# A nanobody against replication factor A protein 3

This site on replication factor A protein 3 from Agaricomycetes mixes greasy helical surface with charged side chains and loop backbone. A binder has to cover the hydrocarbon without stranding polar groups that would otherwise pair with water.

Target: MADHVTPRVNFAQHSKFVGRTVRVAGKVKKTNHDQTLVLECSDGGEILAKMSMEHQVDTAFVELIGQVLEPGVLKVRAVISLSDDMDTKILNYVAELWHDPKYESMF

Starting nanobody: QVQLVESGGGLVRTGGSLRLSCAASGSISGLLIFKWYRQAPGLQREWIATIFPKVPNDYASSVEGRFTGSRENEETVYLYLNNLEPEDTAVYYCEVVLVATLGSYWGQGTQVTVSS

A model of the two together, with the target as the first chain:
Amino acid sequence: MADHVTPRVNFAQHSKFVGRTVRVAGKVKKTNHDQTLVLECSDGGEILAKMSMEHQVDTAFVELIGQVLEPGVLKVRAVISLSDDMDTKILNYVAELWHDPKYESMF
Amino acid sequence: QVQLVESGGGLVRTGGSLRLSCAASGSISGLLIFKWYRQAPGLQREWIATIFPKVPNDYASSVEGRFTGSRENEETVYLYLNNLEPEDTAVYYCEVVLVATLGSYWGQGTQVTVSS
């Protein structure tokens, strides 16, 4: 149970968090029949997200909460729907803000 | 539970100016990113500006140089519309994105009409 802040990451940032739970927001590029999803992260890189049958993906933009299994692969624990009017510049802004020491107190 | 109220629209002649405002209220936690859109009759909604808390604003090319966004405080922003032309006639909408949740909320819009 994280009473703490699960870090937000973009593609460039996520590989430093192998073994850890992160938040990755992006655009759904493809949903596969084997319960995997390709997420285009806010900085353009793609992550393969391993889903479960209980996860519902019904929006073009989502935030995934999951464990980084290895670079480029996420084991999803939760899916948060985002607005269809979301854009990648906002998503990248919040991911970069998260890791900026100047703004650490905002989280 | 977050409400947005746009205001400042009206009728103005070509070459004129208006100041739109967008005020957020309700259950607000953390930083807010504001976006402005407009929708002319029969057209799709068009993004025109994004007002960030701590970095320069972003503008659509169609309005850059004529429209300027500013933040009065954490919950209120303005959009200054200058050198208005009849094609700027539209309902102008504000959207807010909560940084903490990435949740988004919309206002009901304010009408801007630019006459010849």

Numbering is sequential along each chain, not by an antibody scheme. All structures and outcomes here are computed, and none is measured.

Initially, the nanobody's I33, F52 and V97 gather around target I90, while its V99 and L102 lie against target V94. Binder K35, R45 and D58 form salt bridges with target D87, D85 and K89, respectively. Each mutant is built on the best design so far and compared with it.

## The helix face and the CDR3 loop

L31K with D58R ranks far worse. Binder position 31 still touches target M106, but R58 gives up the salt bridge to target K89. Placing a positive charge near that lysine may be costly, though either mutation could be responsible.

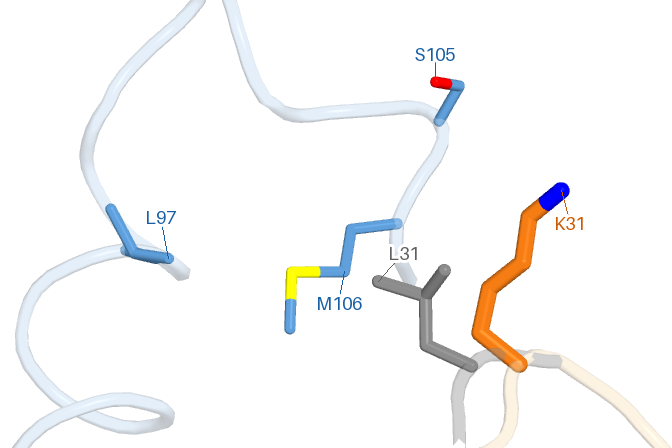
L31K near target L97, S105 and M106, with the old side chain gray, the new one orange and target residues blue. The close-ups each come from a single predicted structure, whose polar contacts are dashed; the text follows the consensus of the predictions, so the two can differ.

Predicted affinity is far lower for I33N with F52L, and no reliable pose emerges. Both original residues cover target I90 and Y93, so a polar amide and a smaller, nonaromatic side chain plausibly leave that surface poorly covered.

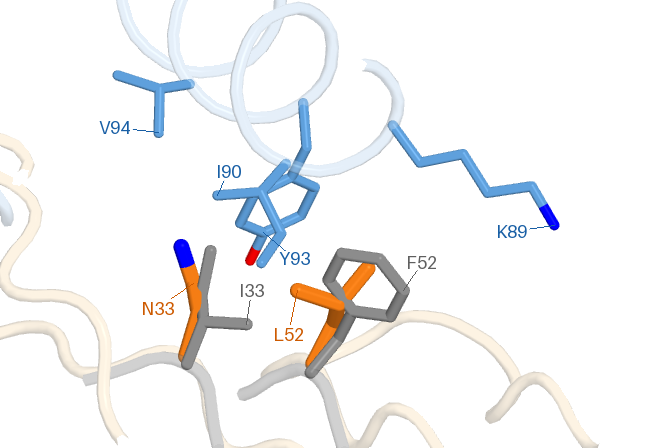
I33N and F52L with target K89, I90, Y93 and V94.

Together, F52Y, V99Y and L102S rank far worse, with no dependable placement of the nanobody. Tyrosine may crowd the space V99 fills beside target V94, and serine removes most of L102's hydrocarbon, but the effects cannot be separated.

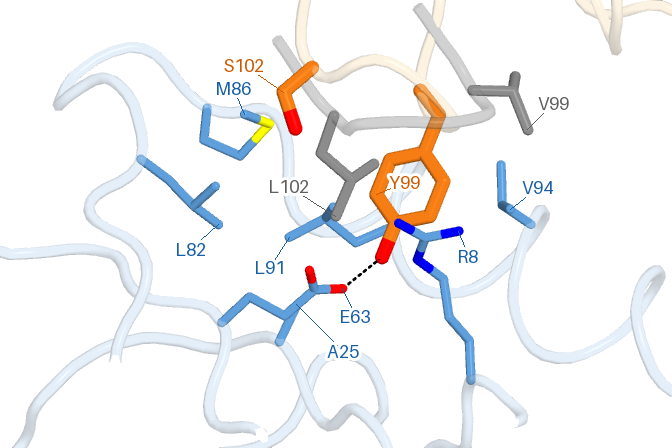
V99Y and L102S among target R8, L82, L91 and V94.

T101Y is predicted to destabilize the complex greatly. The CDR3 threonine only grazes target R8 and L82, and tyrosine grazes just R8. Binder K35 also loses its hydrogen bond to the target D85 backbone, but these changes hardly explain so large a penalty.

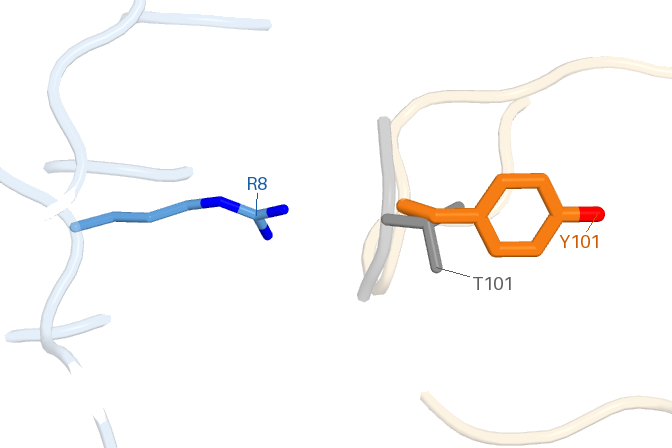
T101Y beside target R8.

V97G also ranks far worse and leaves the pose uncertain. The valine rests on target I90; glycine probably opens a gap there and may loosen the base of CDR3.

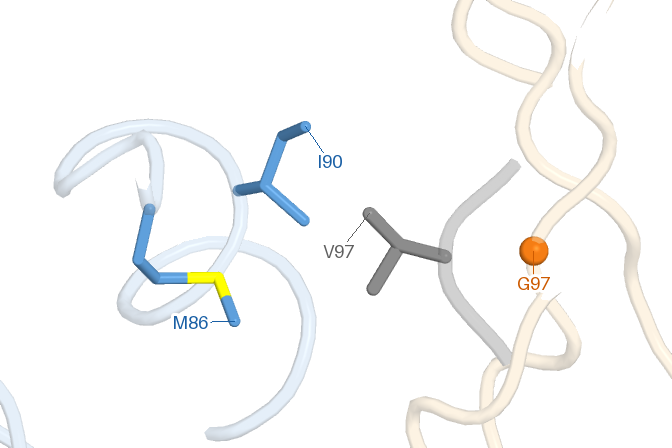
V97G near target M86 and I90.

With F52Y, A100Q and S104T, predicted affinity is higher, and all three are carried forward. Y52 keeps only target Y93 of the old ring's partners, Q100 preserves the backbone hydrogen bond to target R8, and T104 brushes target M86 as well as S83. K35 loses its bond to the target D85 backbone here too, so these contacts offer no clear explanation of the gain.

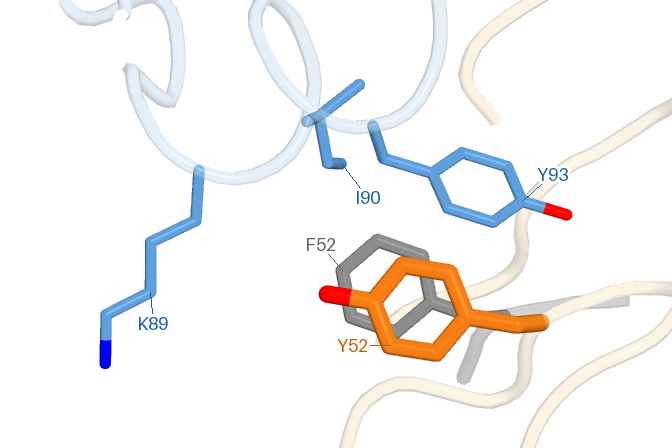
F52Y alongside target K89, I90 and Y93.

L102I ranks far worse. Leucine sits among target R8, L82, L91 and V94, whereas isoleucine reaches M86 and loses V94. The two are equal in size, which suggests that this pocket is sensitive to where the side chain branches.

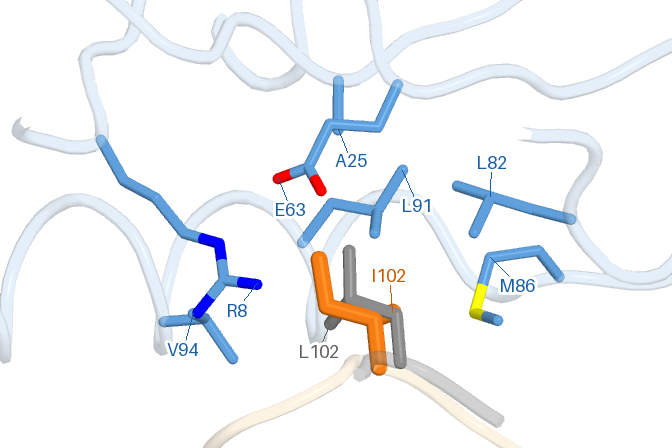
L102I among target R8, L82, M86, L91 and V94.

## The target's C-terminal stretch and the loop before the helix

L31G with D58S is predicted to stabilize the complex and becomes the best design so far. Leucine's packing on target M106 gives way to a hydrogen bond between the two backbones, perhaps because glycine permits a closer approach. Binder P53 also reaches M106, Y52 returns to target I90, and K35 regains the target D85 backbone. Position 58 has no lasting contact before or after, though its share of the gain is unknown.

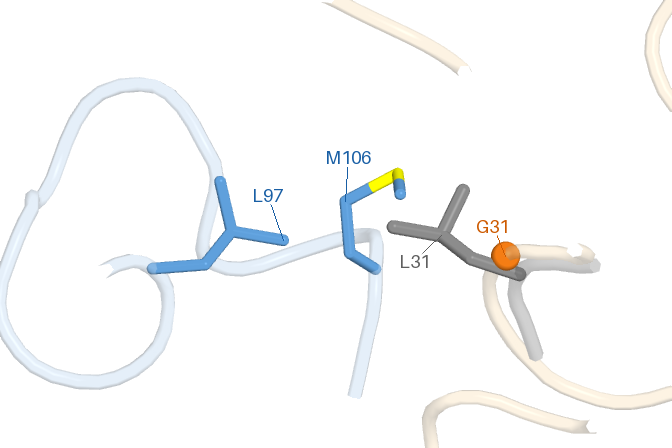
L31G near target L97 and M106.

The reversion T104S ranks worse. Serine still brushes target S83 but loses M86, and the design suffers even though binder E95 is no longer close to the like-charged target D85. Threonine's methyl group thus appears useful, and may account for part of the earlier triple mutant's gain.

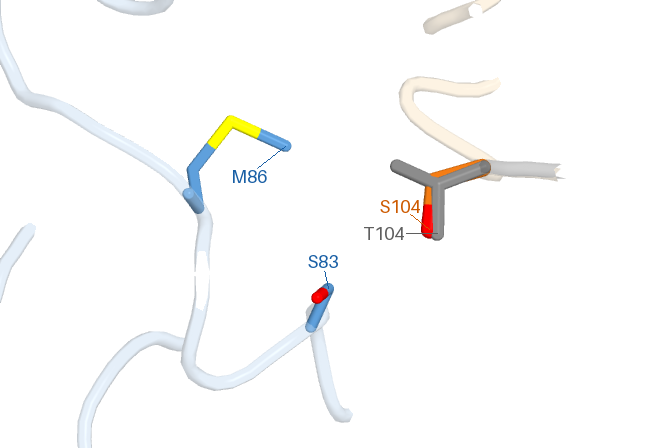
T104S beside target S83 and M86.

K54D raises predicted affinity and is kept. Lysine merely lies against target Y103; aspartate retains that contact and hydrogen-bonds to both Y93 and Y103, as suits a carboxylate facing tyrosine hydroxyls. The rest of CDR2 seems to settle too, with T50 meeting target I90, Y52 touching target K89, and S58 hydrogen-bonding to that lysine.

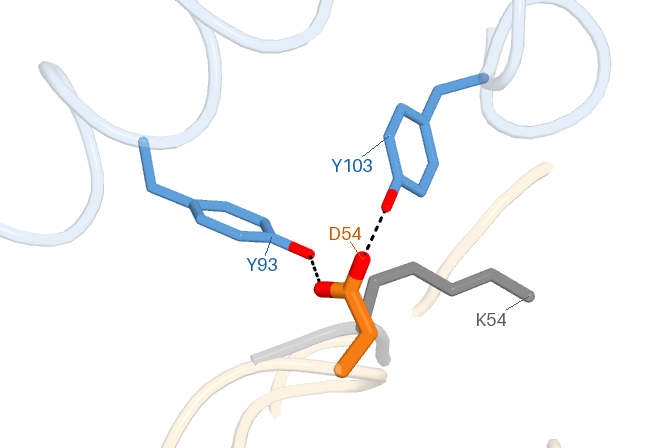
K54D with target Y93 and Y103.

Predicted affinity is lower for G31K. Lysine lies against target Y103 and M106, but the backbone hydrogen bond to M106 disappears, and binder P53 and V99 lose that methionine. Like the original leucine, a side chain here seems to hold the backbones apart.

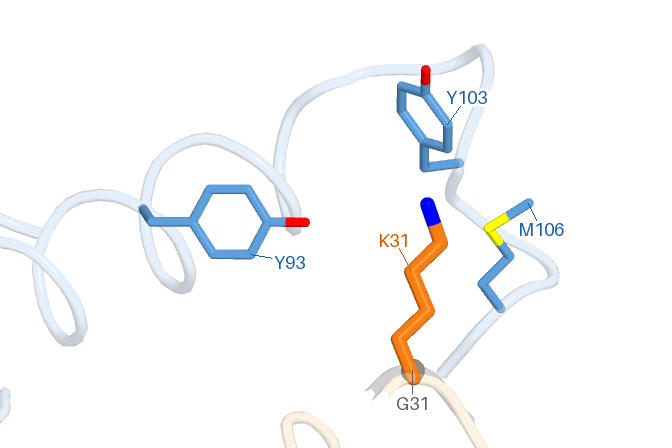
G31K near target Y93, Y103 and M106.

## The hydrophobic patches and their polar rim

T50S ranks about the same, so threonine stays. Removing its methyl group ends the contact with target I90, which appears dispensable, perhaps because other binder residues already cover I90.

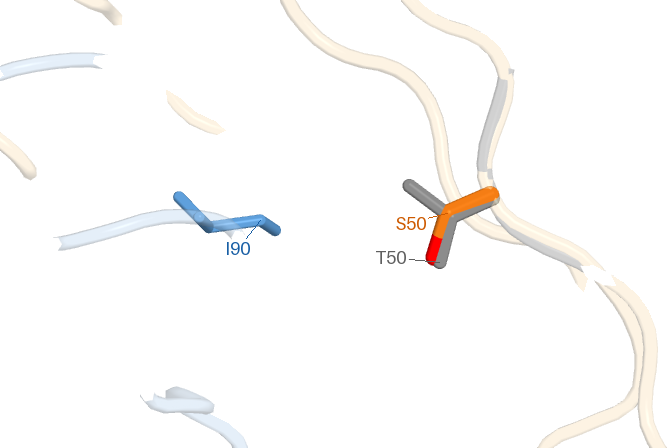
T50S beside target I90.

L102F is predicted to destabilize the complex. The ring keeps all of leucine's partners and adds target E63, while binder T50 slips off target I90. The extra bulk, pushed toward a carboxylate, probably fits less comfortably.

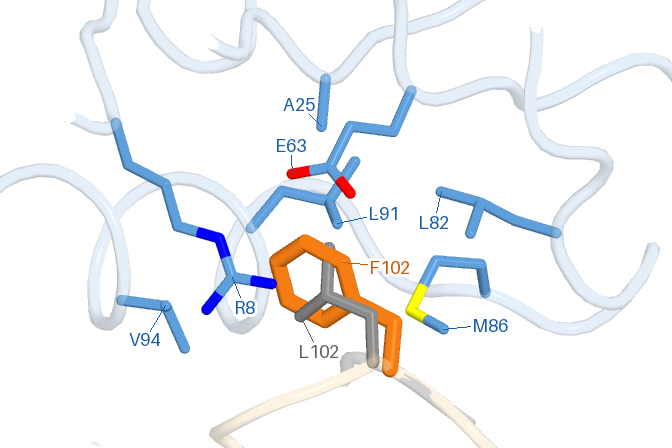
L102F among target R8, E63, L82, L91 and V94.

The combination of I33R, K35R and L102D ranks far worse, without a trustworthy pose. It charges two hydrophobic contact positions and reshapes the salt-bridge partner of target D87. The cost of burying charge is a likely cause, though no single mutation is isolated.

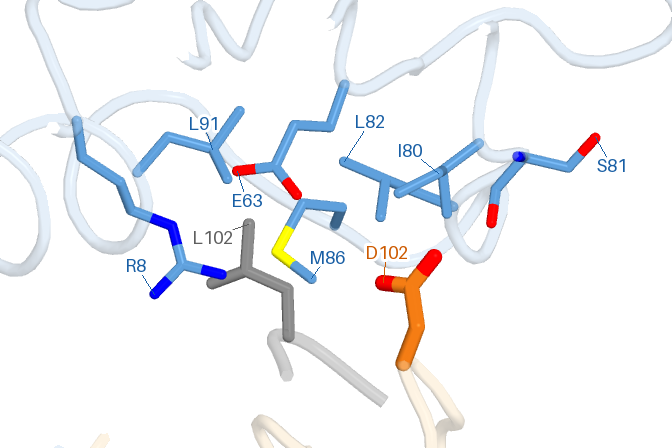
L102D, laid onto the earlier design's pose, near target R8, E63, L82 and L91.

G30K, P53S and D54R together lower predicted affinity. K30 rests on target M106, and S53 and the backbone of R54 hydrogen-bond to target Y93. However, aspartate's hydrogen bond to target Y103 is gone, as are the links from binder G31 to target M106 and from Q100 to target F107. The new contacts apparently fail to compensate.

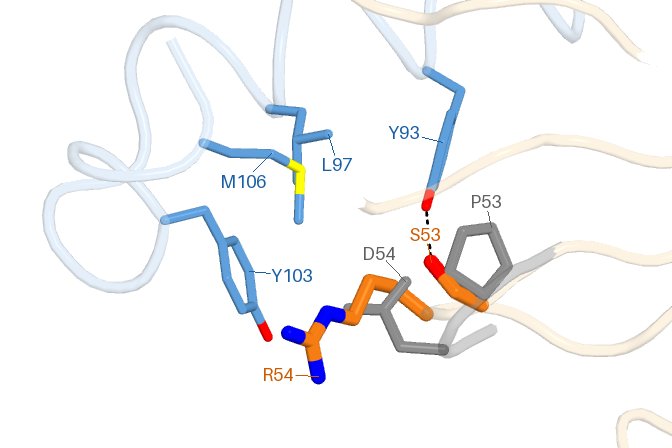
D54R and P53S with target Y93, L97, Y103 and M106.

G31D, V99I and L102Y rank far worse as a group. D31 trades the backbone bond to target M106 for side-chain contact, I99 loses M106, and Y102 spreads to target A25, E63 and M86. Binder Y52 and S58 also let go of target K89. This fits the earlier results at positions 31 and 102, without showing which mutation matters most.

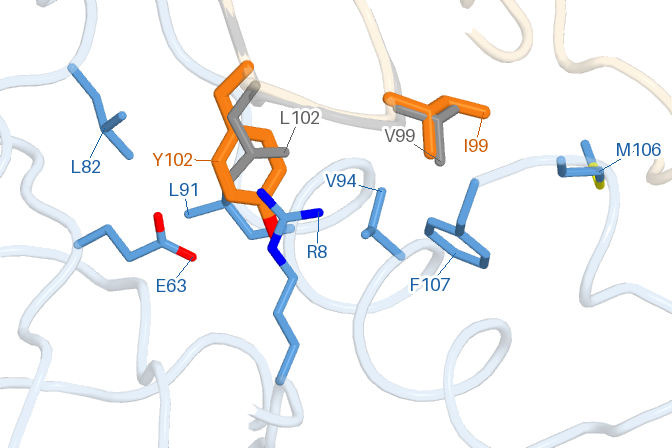
L102Y and V99I near target R8, E63, L91, V94 and M106.

Predicted affinity is far lower with G30K, I33L and D54V. K30 bonds to the target S105 backbone, but L33 loses target Y93, and V54 touches both target tyrosines without hydrogen-bonding to either. Binder G31 and K35 also lose their bonds to the target backbone, so the damage may be shared across the interface.

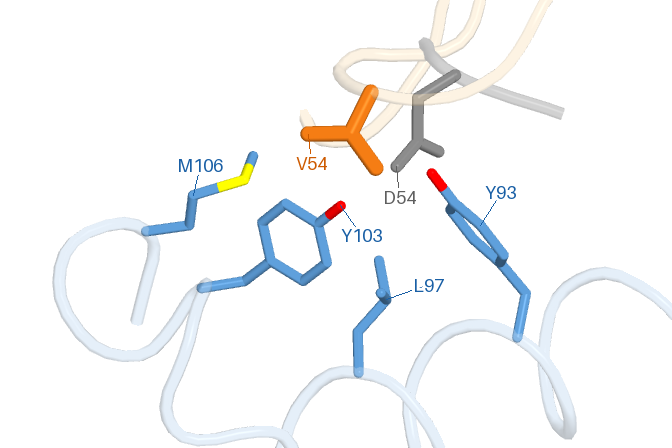
D54V with target Y93, L97, Y103 and M106.

## The assembled interface

The best design overall carries L31G, F52Y, K54D, D58S, A100Q and S104T. It ranks far better than the starting nanobody, and its interface is predicted with confidence.

Final nanobody: QVQLVESGGGLVRTGGSLRLSCAASGSISGGLIFKWYRQAPGLQREWIATIYPDVPNSYASSVEGRFTGSRENEETVYLYLNNLEPEDTAVYYCEVVLVQTLGTYWGQGTQVTVSS

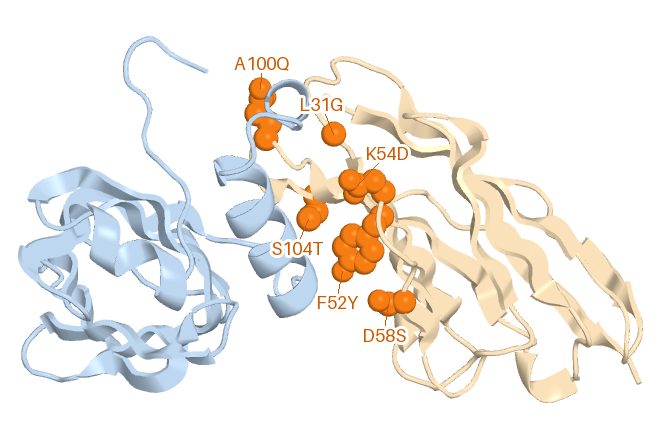
The final complex, with the target pale blue, the nanobody pale orange and side chains that differ from the start as orange spheres.

The predictions favor a closely fitted hydrophobic center. Binder I33, V97 and an aromatic ring at 52 cover target I90, with I33 and the ring extending to Y93. V99 lies against target V94, M106 and F107, and position 102 does best as leucine, among target R8, L82, L91 and V94.

Around that center, they favor aspartate at 54 for the target's Y93 and Y103 hydroxyls, glycine at 31 for access to the M106 backbone, and threonine at 104 beside target S83. The best model also pairs binder K35 with target D87, S58 with target K89, and the backbone at 99 and 100 with target R8.

They disfavor stripping the side chain from 97, rebranching or enlarging 102, and placing tyrosine at 101 or lysine at 31. Polar or charged residues at 33 and 102 also look unfavorable, although that evidence comes only from combined mutations.